The target is an Hpt protein from Sediminispirochaeta, or possibly one domain of it: MRCMETIIHFDAAESALRLDRETLLMLLDAFFSTREDYIKPIKGAIESRDAEALRSEAHRLKGAANNLRVTKIGTLAQTLEKSSSDADPSLLLSTLEQIEVSFSAGEKELSVLKSEV

The starting binder is a nanobody (VHH): QVQLVESGGGLVQAGDSLRLSCAASGLTISDYSMGWFRQAPGREREFVASITRSGITFYGTDSVKGRFAISRDNAKNTMYLQMNSLKPEDTAVYYCAALRRISRGGYEAYWGQGTQVTVSS

The two are predicted to dock like this:
């Protein structure tokens, strides 16, 4: 039996934020539809070796993701934040690739949540 | 073609009030839950307020609650955000959104392009 890692912890977010389902779906839709506002600055910071920019942008993604209980992305963003000064760029880009995969998986989960009976 | 257009933003001083409008075309807002979100540079997009089809309201943080009031005018196909006692930390681009449940239990969502609110001290 295979367990797939959940990206959106919807019930936890609903409890923590005390929002109705429709408002939480609006928040999640905003987060996933603007993924490039996080991805592009992070990639740019890695490629230009700008550790301060990387730390700042990773911190921003971590905060947004964790607030919405999208904790896989929050954990990966924390890895970028903590490694920003020390890690080899290829390791940082590998972590960013995992973030991109997690965004894509979460978008599929959100599509299901939006189409739920 | 569905469009949500925010207006009423601008530059104001701390303590001032502004009223934002979200005018809809291509959809009838009475069918939708409506919301306001904001994003400051370097910050995550933040929930500000929402209003259900039946008029029930929700607010994001305690600092917004009591200062901001969301409302809807279905006859004008427009949603509003009244913002009172504005603070520099309210500076952001403000976005409106519309969401509705469709007949098979799915959802349909639309977003505006945003209006800038800048509050100077």
């Amino acid at each position: 039996m295979r367990c797939m890692e959940t990206i959106i912890h919807f019930d936890a977010a609903e409890s923590a934020l005390r929002l109705d389902r429709e408002t939480l779906l609006m928040l999640l839709d905003a987060f996933f539809s603007t993924r490039e506002d996080y991805i592009k600055p992070i990639k740019g910071a890695i490629e230009s070796r700008d550790a301060e920019a990387l730390r700042s942008e990773a911190h921003r993604l971590k905060g947004a993701a964790n607030n919405l209980r999208v904790t896989k992305i929050g954990t990966l963003a924390q890895t970028l934040e903590k490694s920003s000064s020390d890690a080899d760029p290829s390791l940082l880009l590998s972590t960013l690739e995992q973030i991109e995969v997690s965004f894509s998986a979460g978008e599929k989960e959100l599509s299901v949540l939006k189409s739920e009976v | 073609q569905v469009q949500l257009v925010e207006s009423g933003g601008g530059l104001v001083q701390a303590g001032d009030s502004l009223r934002l409008s979200c005018a809809a075309s291509g959809l009838t807002i009475s069918d939708y839950s409506m919301g306001w979100f904001r994003q400051a540079p370097g910050r995550e997009r933040e929930f500000v307020a929402s209003i259900t089809r039946s008029g029930i309201t929700f607010y994001g943080t305690d600092s917004v609650k009591g200062r901001f009031a969301i409302s809807r005018d279905n006859a004008k196909n427009t949603m509003y955000l009244q913002m009172n006692s504005l603070k520099p930390e309210d500076t952001a681009v403000y976005y409106c959104a519309a969401l509705r449940r469709i007949s098979r239990g799915g959802y349909e969502a639309y977003w505006g392009q945003g209006t800038q609110v800048t509050v100077s001290s």

The site is mostly helical. It centers on the target's R21 to A30, flanked by a loop carrying L19 and D20 and by the chain's end around K114. The nanobody's framework residues F37, F47 and W111 lie against the target's L19, T23, M26, L27 and A30. Its CDR1 meets the target's E22, CDR2 covers L19, D20 and T23, and CDR3 reaches from R21 to K114.

All structures and outcomes here are computed, not measured. Numbering runs sequentially along each chain, without an antibody scheme. Each trial mutates the incumbent, the best nanobody so far, and is compared with it.

Trial 1 combines M34Y and G35L in CDR1 with F58N in CDR2. M34 and G35 only graze the target's M26, while F58 rests against its L19 and D20. The combination is predicted to diminish binding, and the variant cannot be placed reliably, so its contacts are unknown. Losing the ring or crowding CDR1 could be responsible.

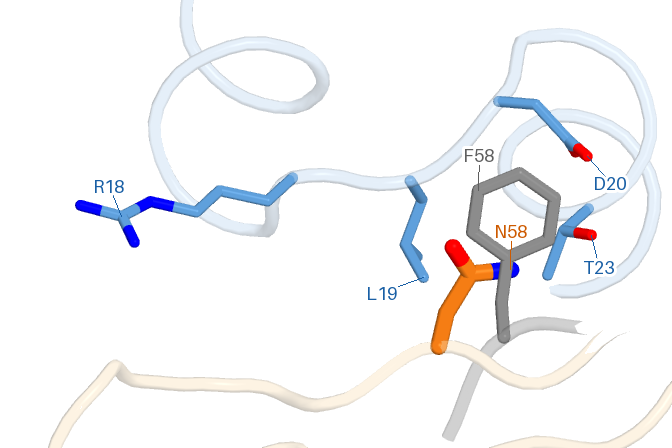
F58N near the target's L19 and D20, with the old side chain in gray, the new one in orange and target residues in blue. The close-ups each come from a single predicted structure, whose polar contacts are dashed; the text follows the consensus of the predictions, so the two can differ.

Trial 2 tests S50D in CDR2, where serine touches and hydrogen-bonds to the target's T23. The mutation is computed to be unfavorable, with no trustworthy pose. Aspartate can accept hydrogen bonds, but its charge is probably costly to bury, particularly near the target's acidic D20.

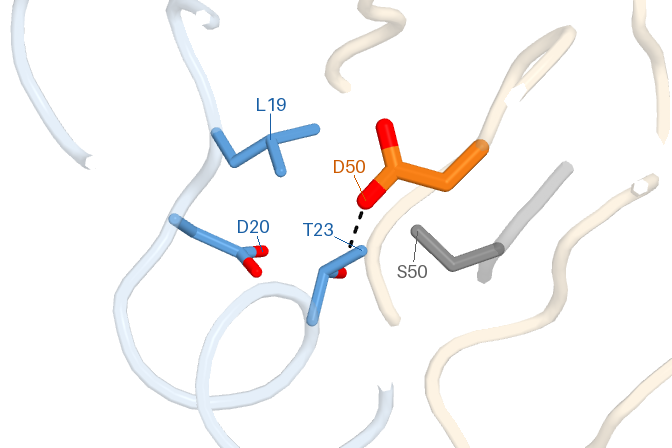
S50D with the target's L19, D20 and T23.

Trial 3 makes F58L alone, replacing the ring that covers the target's L19 and D20. This is predicted to diminish binding, and the placement is uncertain. Leucine is still hydrophobic, so the likely loss is the broad, flat face of an aromatic side chain.

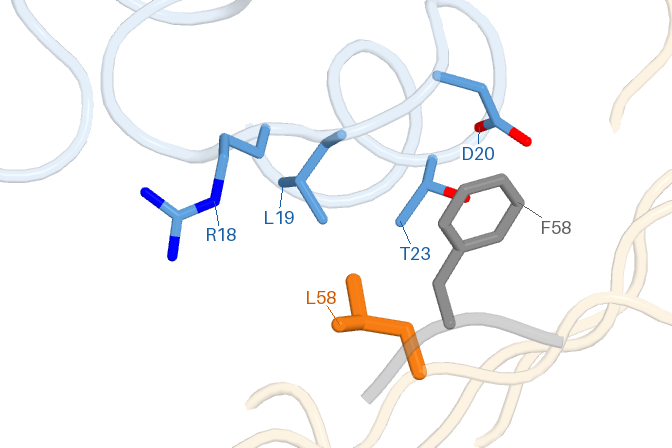
F58L with the target's R18, L19, D20 and T23.

In trial 4, S33I replaces a CDR1 serine that contacts and hydrogen-bonds to the target's E22. The computed effect is unfavorable, and no dependable complex emerges. Isoleucine has no hydroxyl to offer and would put nonpolar bulk beside a carboxylate, either of which could be the cost.

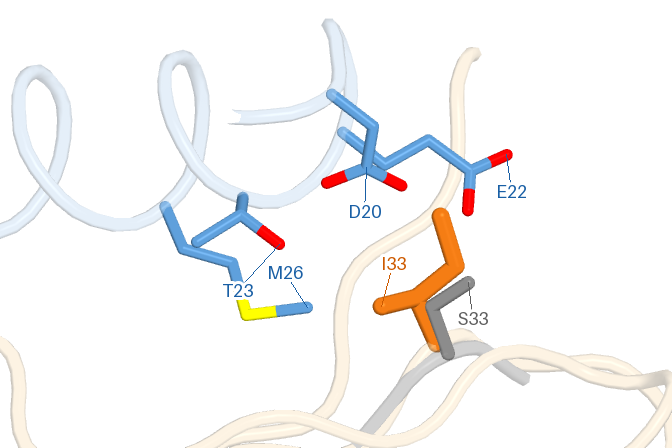
S33I overlaid on the incumbent's pose, near the target's E22, T23 and M26.

Trial 5 joins S33A with G106R and Y107R in CDR3. S33 bonds to the target's E22, and G106 brushes its K114 to E116. Y107 lies against the target's E22, L25 and K114, hydrogen-bonds to R21, and pairs backbone to backbone with K114. The set is predicted to diminish binding and leaves the pose unresolved. It removes a hydroxyl, a flexible glycine and a ring at once, so no single mutation can be blamed.

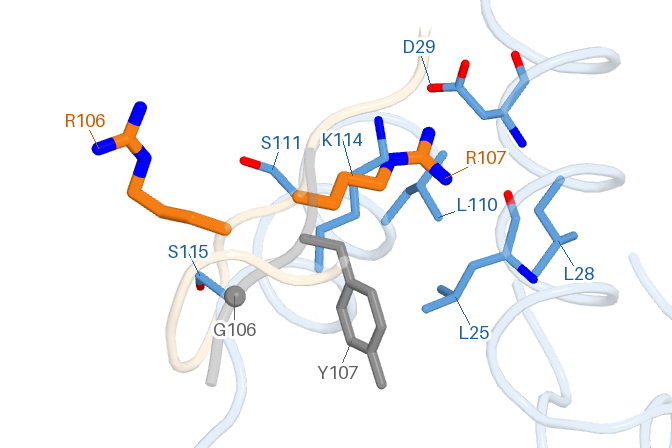
Y107R and G106R overlaid on the incumbent's pose, near the target's L25, D29 and K114.

Trial 6 tries G106S, at the glycine that skims the target's K114, S115 and E116. Even this small addition is computed to be unfavorable, and the complex is uncertain. Glycine allows backbone angles that other residues resist, and the loop may need that freedom.

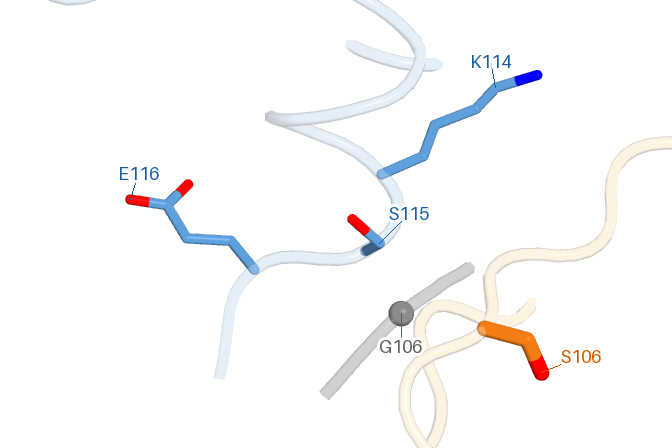
G106S overlaid on the incumbent's pose, with the target's K114, S115 and E116.

Trial 7 makes R104L in CDR3, where arginine has only a glancing contact with the target's V117. The swap is predicted to diminish binding, with no reliable placement. So slight a contact does not explain the result.

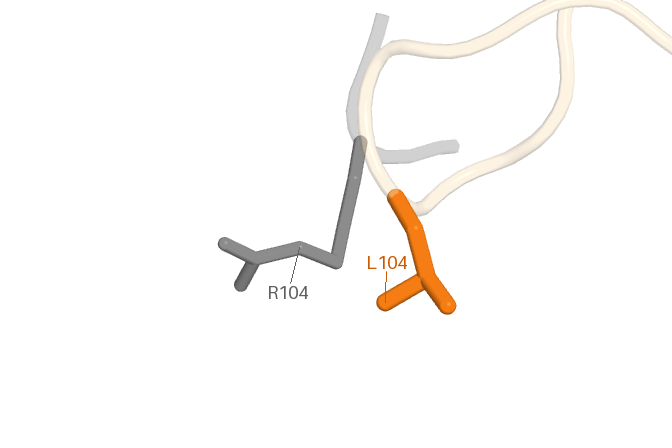
R104L overlaid on the incumbent's pose, with no target residue close enough to draw.

Trial 8 introduces A109E at a CDR3 alanine lightly touching the target's D29 and K114. It is computed to be unfavorable, and the pose is in doubt. Glutamate could in principle pair with the lysine, but repulsion from D29 or a lack of room may matter more.

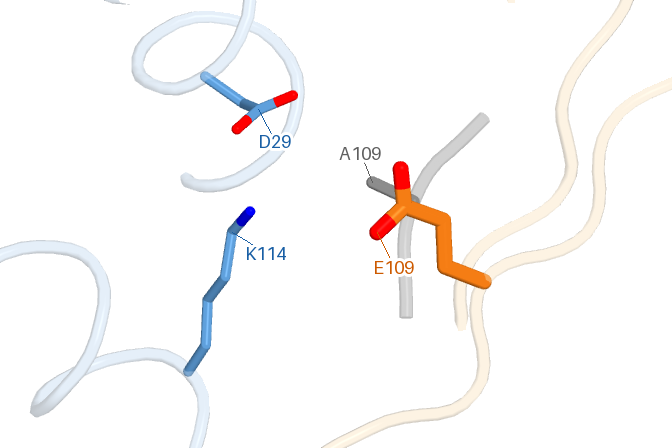
A109E with the target's D29 and K114.

Trial 9 brings together G35Q, F58R and A97I. G35 and the CDR3 residue A97 sit at the fringe of the target's M26, and F58 covers its L19 and D20. Together they are predicted to diminish binding, and no credible pose results. Any attraction between arginine and D20 apparently fails to offset the lost ring, the added bulk near M26, or both.

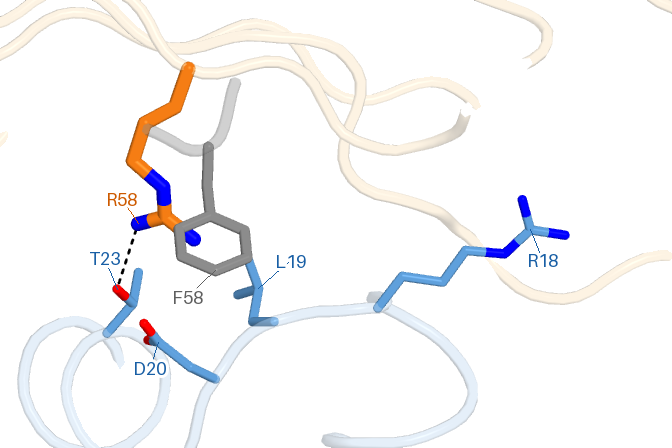
F58R with the target's R18, L19, D20 and T23.

Trial 10 tests A97F, at the alanine just within reach of the target's M26. The change is computed to be unfavorable and the variant cannot be positioned with confidence. Phenylalanine often suits methionine, but a light contact need not mean an empty pocket, and the ring may not fit.

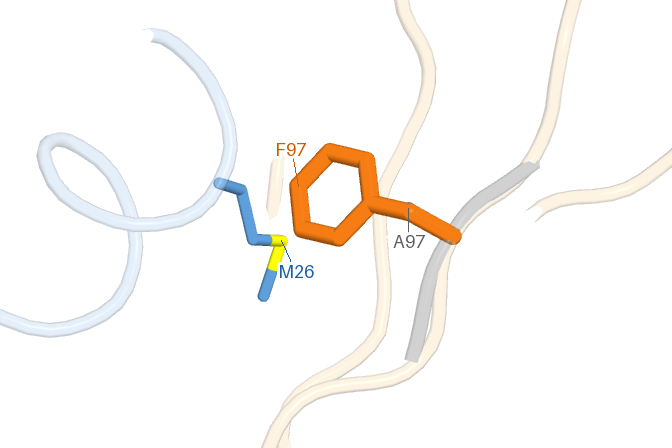
A97F overlaid on the incumbent's pose, beside the target's M26.

Trial 11 rewrites CDR3 with R104I, G105T and Y107D. R104 grazes the target's V117, G105 grazes its K114 to V117, and Y107 engages its R21, E22, L25 and K114. The trio is predicted to diminish binding, with the arrangement left unsettled. A more negative loop near the target's E22 and D29 is one plausible cause, and stiffening at the glycine is another.

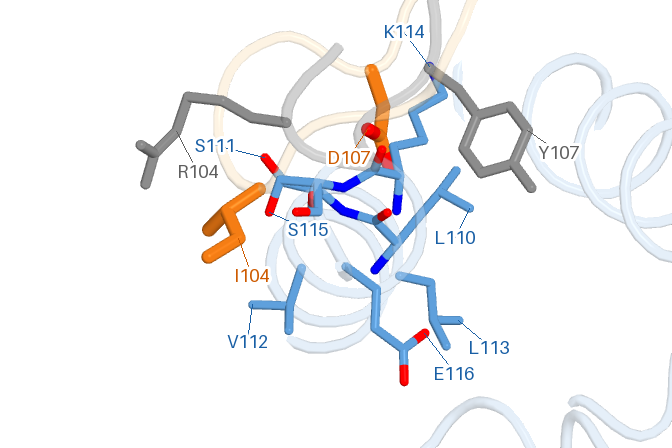
Y107D and R104I overlaid on the incumbent's pose, with the target's L110 to E116.

Trial 12 makes G105H alone, where glycine passes lightly over the target's K114 to V117. The computed outcome is unfavorable, without a dependable pose. As at its neighbor G106, a side chain may crowd the turn or restrict its shape.

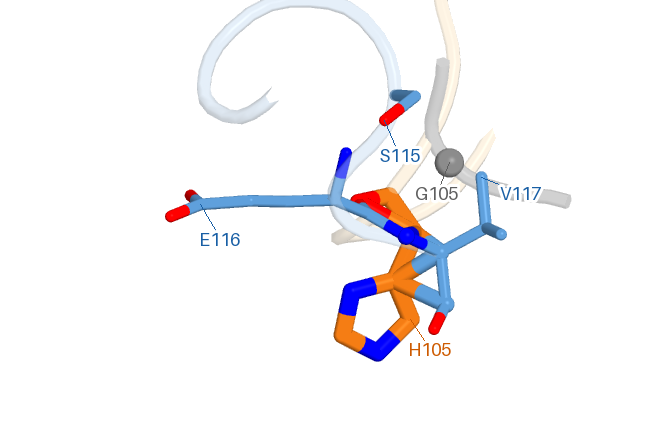
G105H with the target's S115, E116 and V117.

Trial 13 shortens a CDR3 side chain with L99V. The leucine sits against the target's E22, L25 and M26. The mutation is predicted to boost binding greatly, and the variant becomes the incumbent. Valine touches the same residues, but its neighbors rearrange. The nanobody's R101 now leans on the target's R21 and E22, and its Y107 leaves those residues to hydrogen-bond with D29. S33 loses its bond to the target's E22. The smaller side chain may let CDR3 settle differently in this version of the loop, since its own contacts do not explain the gain.

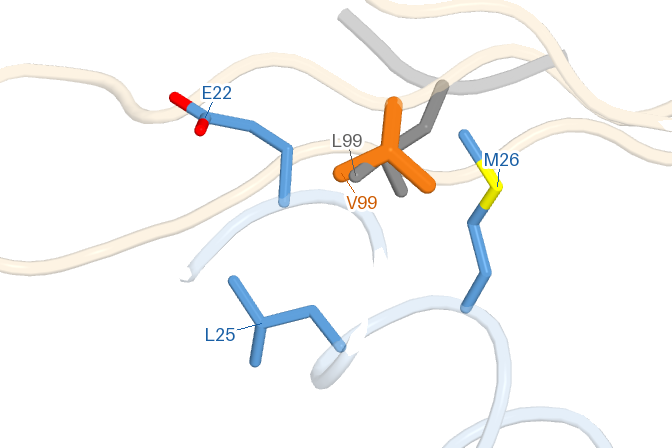
L99V with the target's E22, L25 and M26.

Trial 14 combines S50A and T52S in CDR2 with G105R. S50 hydrogen-bonds to the target's T23, T52 rests on its D20, and G105 brushes its L113. This is computed to be strongly unfavorable. The pose shifts, leaving A50 and S52 with marginal contacts and R105 with no lasting one. The nanobody's S33 moves from the target's E22 to D20 and T23, its F37 leaves L27, and its Q39 loses a bond to D37. Trimming CDR2 may remove what holds the nanobody in register, although G105R could contribute.

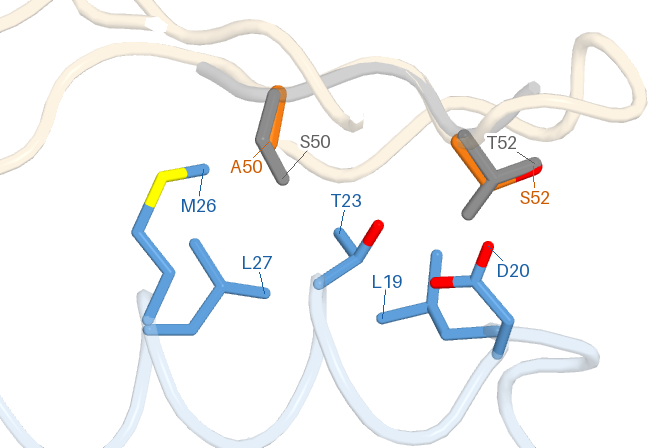
S50A and T52S with the earlier binder overlaid on the new pose, near the target's D20, T23 and M26.

Trial 15 tests R101N. The arginine lies against the target's R21 and E22, close to the like charge of R21. Replacing it is predicted to diminish binding sharply, and the pose becomes unreliable. Arginine's reach and its positive charge near E22 probably outweigh any repulsion from R21.

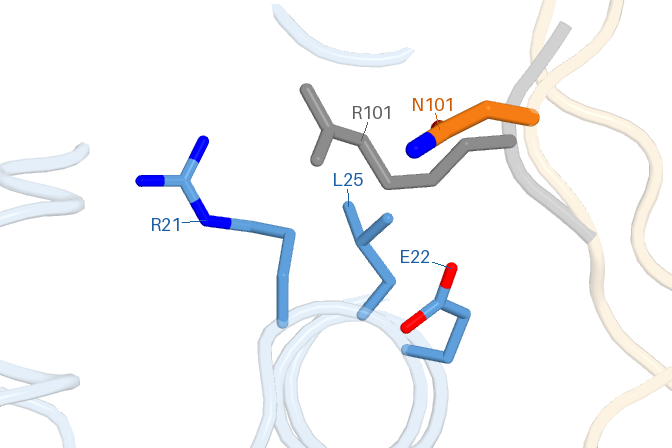
R101N overlaid on the incumbent's pose, with the target's R21, E22 and L25.

Trial 16 makes F58Y, at the ring lying on the target's L19 and D20. The mutation is computed to be favorable and is carried forward alongside V99. Tyrosine keeps those contacts, extends to the target's T23 and hydrogen-bonds to the backbone of D20. The target's E22 also gains hydrogen bonds from the nanobody's S33 and R101 and a salt bridge from its R53, while V99 slips off the target's L25. Unlike asparagine, leucine and arginine, tyrosine preserves the aromatic face, and its hydroxyl likely suits this partly polar loop.

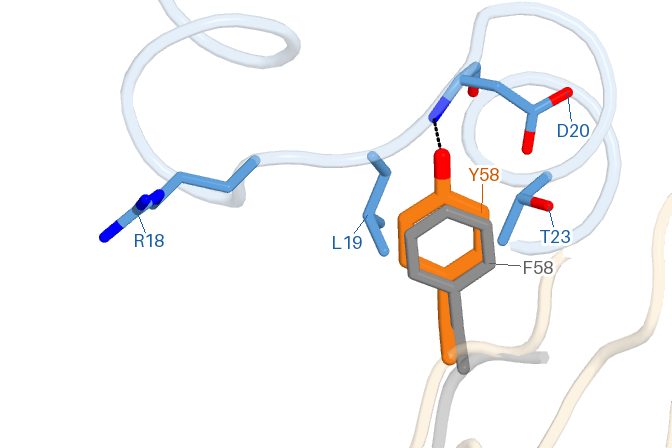
F58Y with the target's R18, L19, D20 and T23.

Trial 17 combines Y32N in CDR1 with V99L and Y107R. Y32 has no persistent target contact, and V99 touches the target's E22 and M26. Y107 now lies along the target's L25, D29, L110 and K114, with a hydrogen bond to D29. The set is predicted to boost binding, so this variant, which retains Y58, is the new incumbent.

N32 stays clear of the target, and L99 reaches its L25 again. R107, though close to the target's R21, forms a salt bridge with E22 and hydrogen-bonds to the backbone of K114 and E116. The nanobody's R101 also bridges to the target's E22, as R53 lets go. Its G42 and R45 gain contacts with the target's R60 and A30, respectively, while E44 loses a salt bridge to R60 and Y58 loses its bond to D20. Tying E22 to the target's tail is a plausible benefit, but no mutation is isolated. Context seems to matter, since Y107R fared differently in trial 5 and leucine was the poorer choice in trial 13.

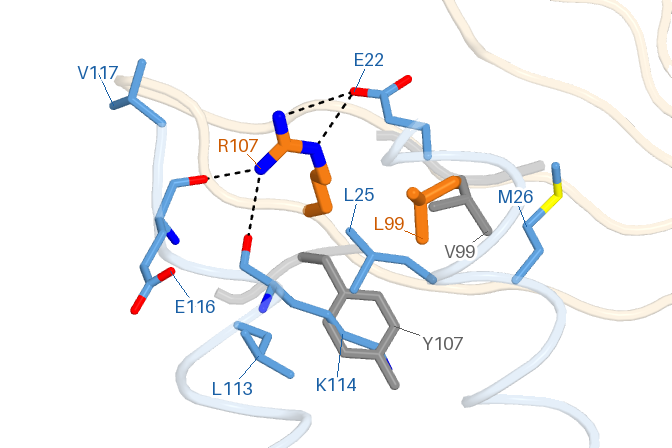
Y107R and V99L with the target's E22, L25, M26, K114 and E116.

Trial 18 makes T52D, R101N and R104V. T52 now only skims the target's D20, R101 is salt-bridged to its E22, and R104 has no stable contact. The result is computed to be highly unfavorable. D52 sits near the like charge of D20, and neither N101 nor V104 engages the target. Hydrogen bonds from the nanobody's S33, Q39 and G42 also disappear. Repulsion and the lost salt bridge probably both count, the latter in keeping with trial 15.

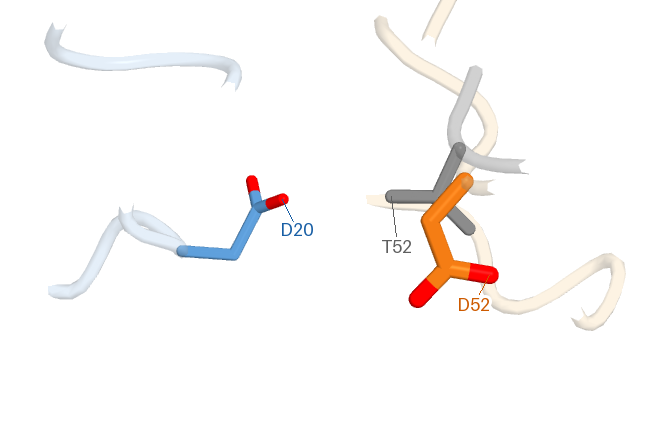
T52D beside the target's D20.

Trial 19 applies G105R, G106T and R107Y. The glycines lightly touch the target's K114, S115 and V117, while R107 bridges to its E22 and bonds to the backbone of K114 and E116. These mutations are predicted to diminish binding substantially. R105 rests on the target's V117 and T106 on its S115. Y107 hydrogen-bonds to E22 and keeps the backbone pairing with K114, and the nanobody's R53 regains its salt bridge to E22. The new contacts apparently do not repay the loss of the arginine, the flexible glycines, or both.

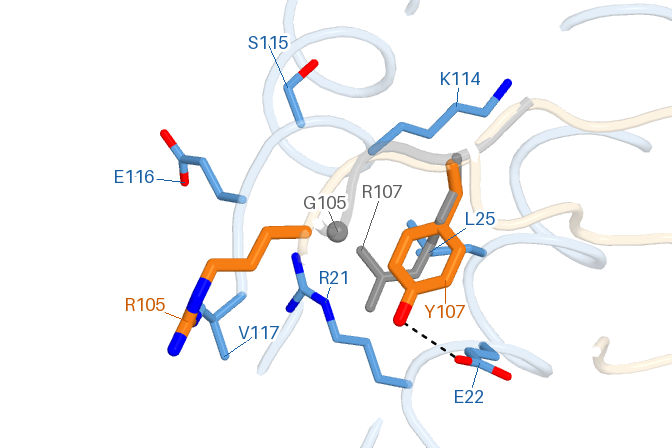
R107Y and G105R with the target's R21, E22 and K114 to V117.

The best design overall is the one from trial 17: QVQLVESGGGLVQAGDSLRLSCAASGLTISDNSMGWFRQAPGREREFVASITRSGITYYGTDSVKGRFAISRDNAKNTMYLQMNSLKPEDTAVYYCAALRRISRGGREAYWGQGTQVTVSS

It differs from the start by Y32N, F58Y and Y107R, with position 99 back at leucine. Its modelled interface is confident, and it is predicted to bind much better than the starting nanobody.

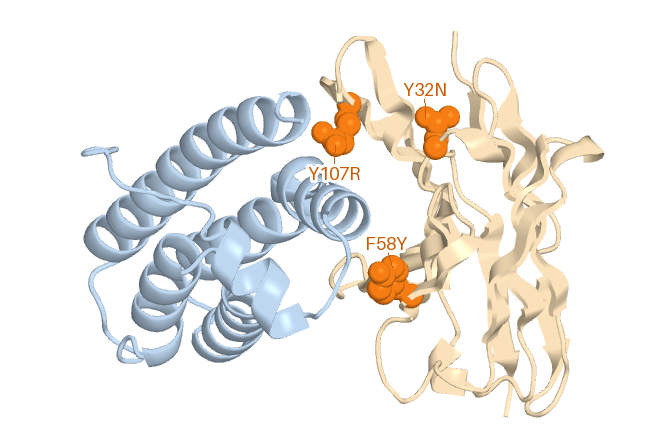
The whole final complex, with the target in pale blue, the binder in pale orange and side chains that differ from the start as orange spheres.

For this target, the predictions favor a hydrophobic center ringed by polar partners. The nanobody's F37 and F47 cover the target's T23, M26, L27 and A30, while W111 and Q39 hydrogen-bond to its D29 and D37, though none of these framework residues was varied. Binder position 99 suits an aliphatic side chain against the target's L25 and M26, with valine or leucine depending on the surrounding design. Position 58 favors an aromatic ring over the target's L19 and D20, preferably tyrosine.

The target's E22 is the main polar anchor. The predictions favor arginine at binder position 101 and, in the final context, at 107, where it also reaches the backbone of the target's tail. Small hydroxyl-bearing serines suit positions 33 and 50, facing the target's E22 and T23.

They argue against acidic side chains near the target's D20 and D29, against bulk at binder position 97, and against replacing the glycines at 105 and 106. Even the lightly engaged R104 is best left in place, as no variant that replaced it is predicted to bind better.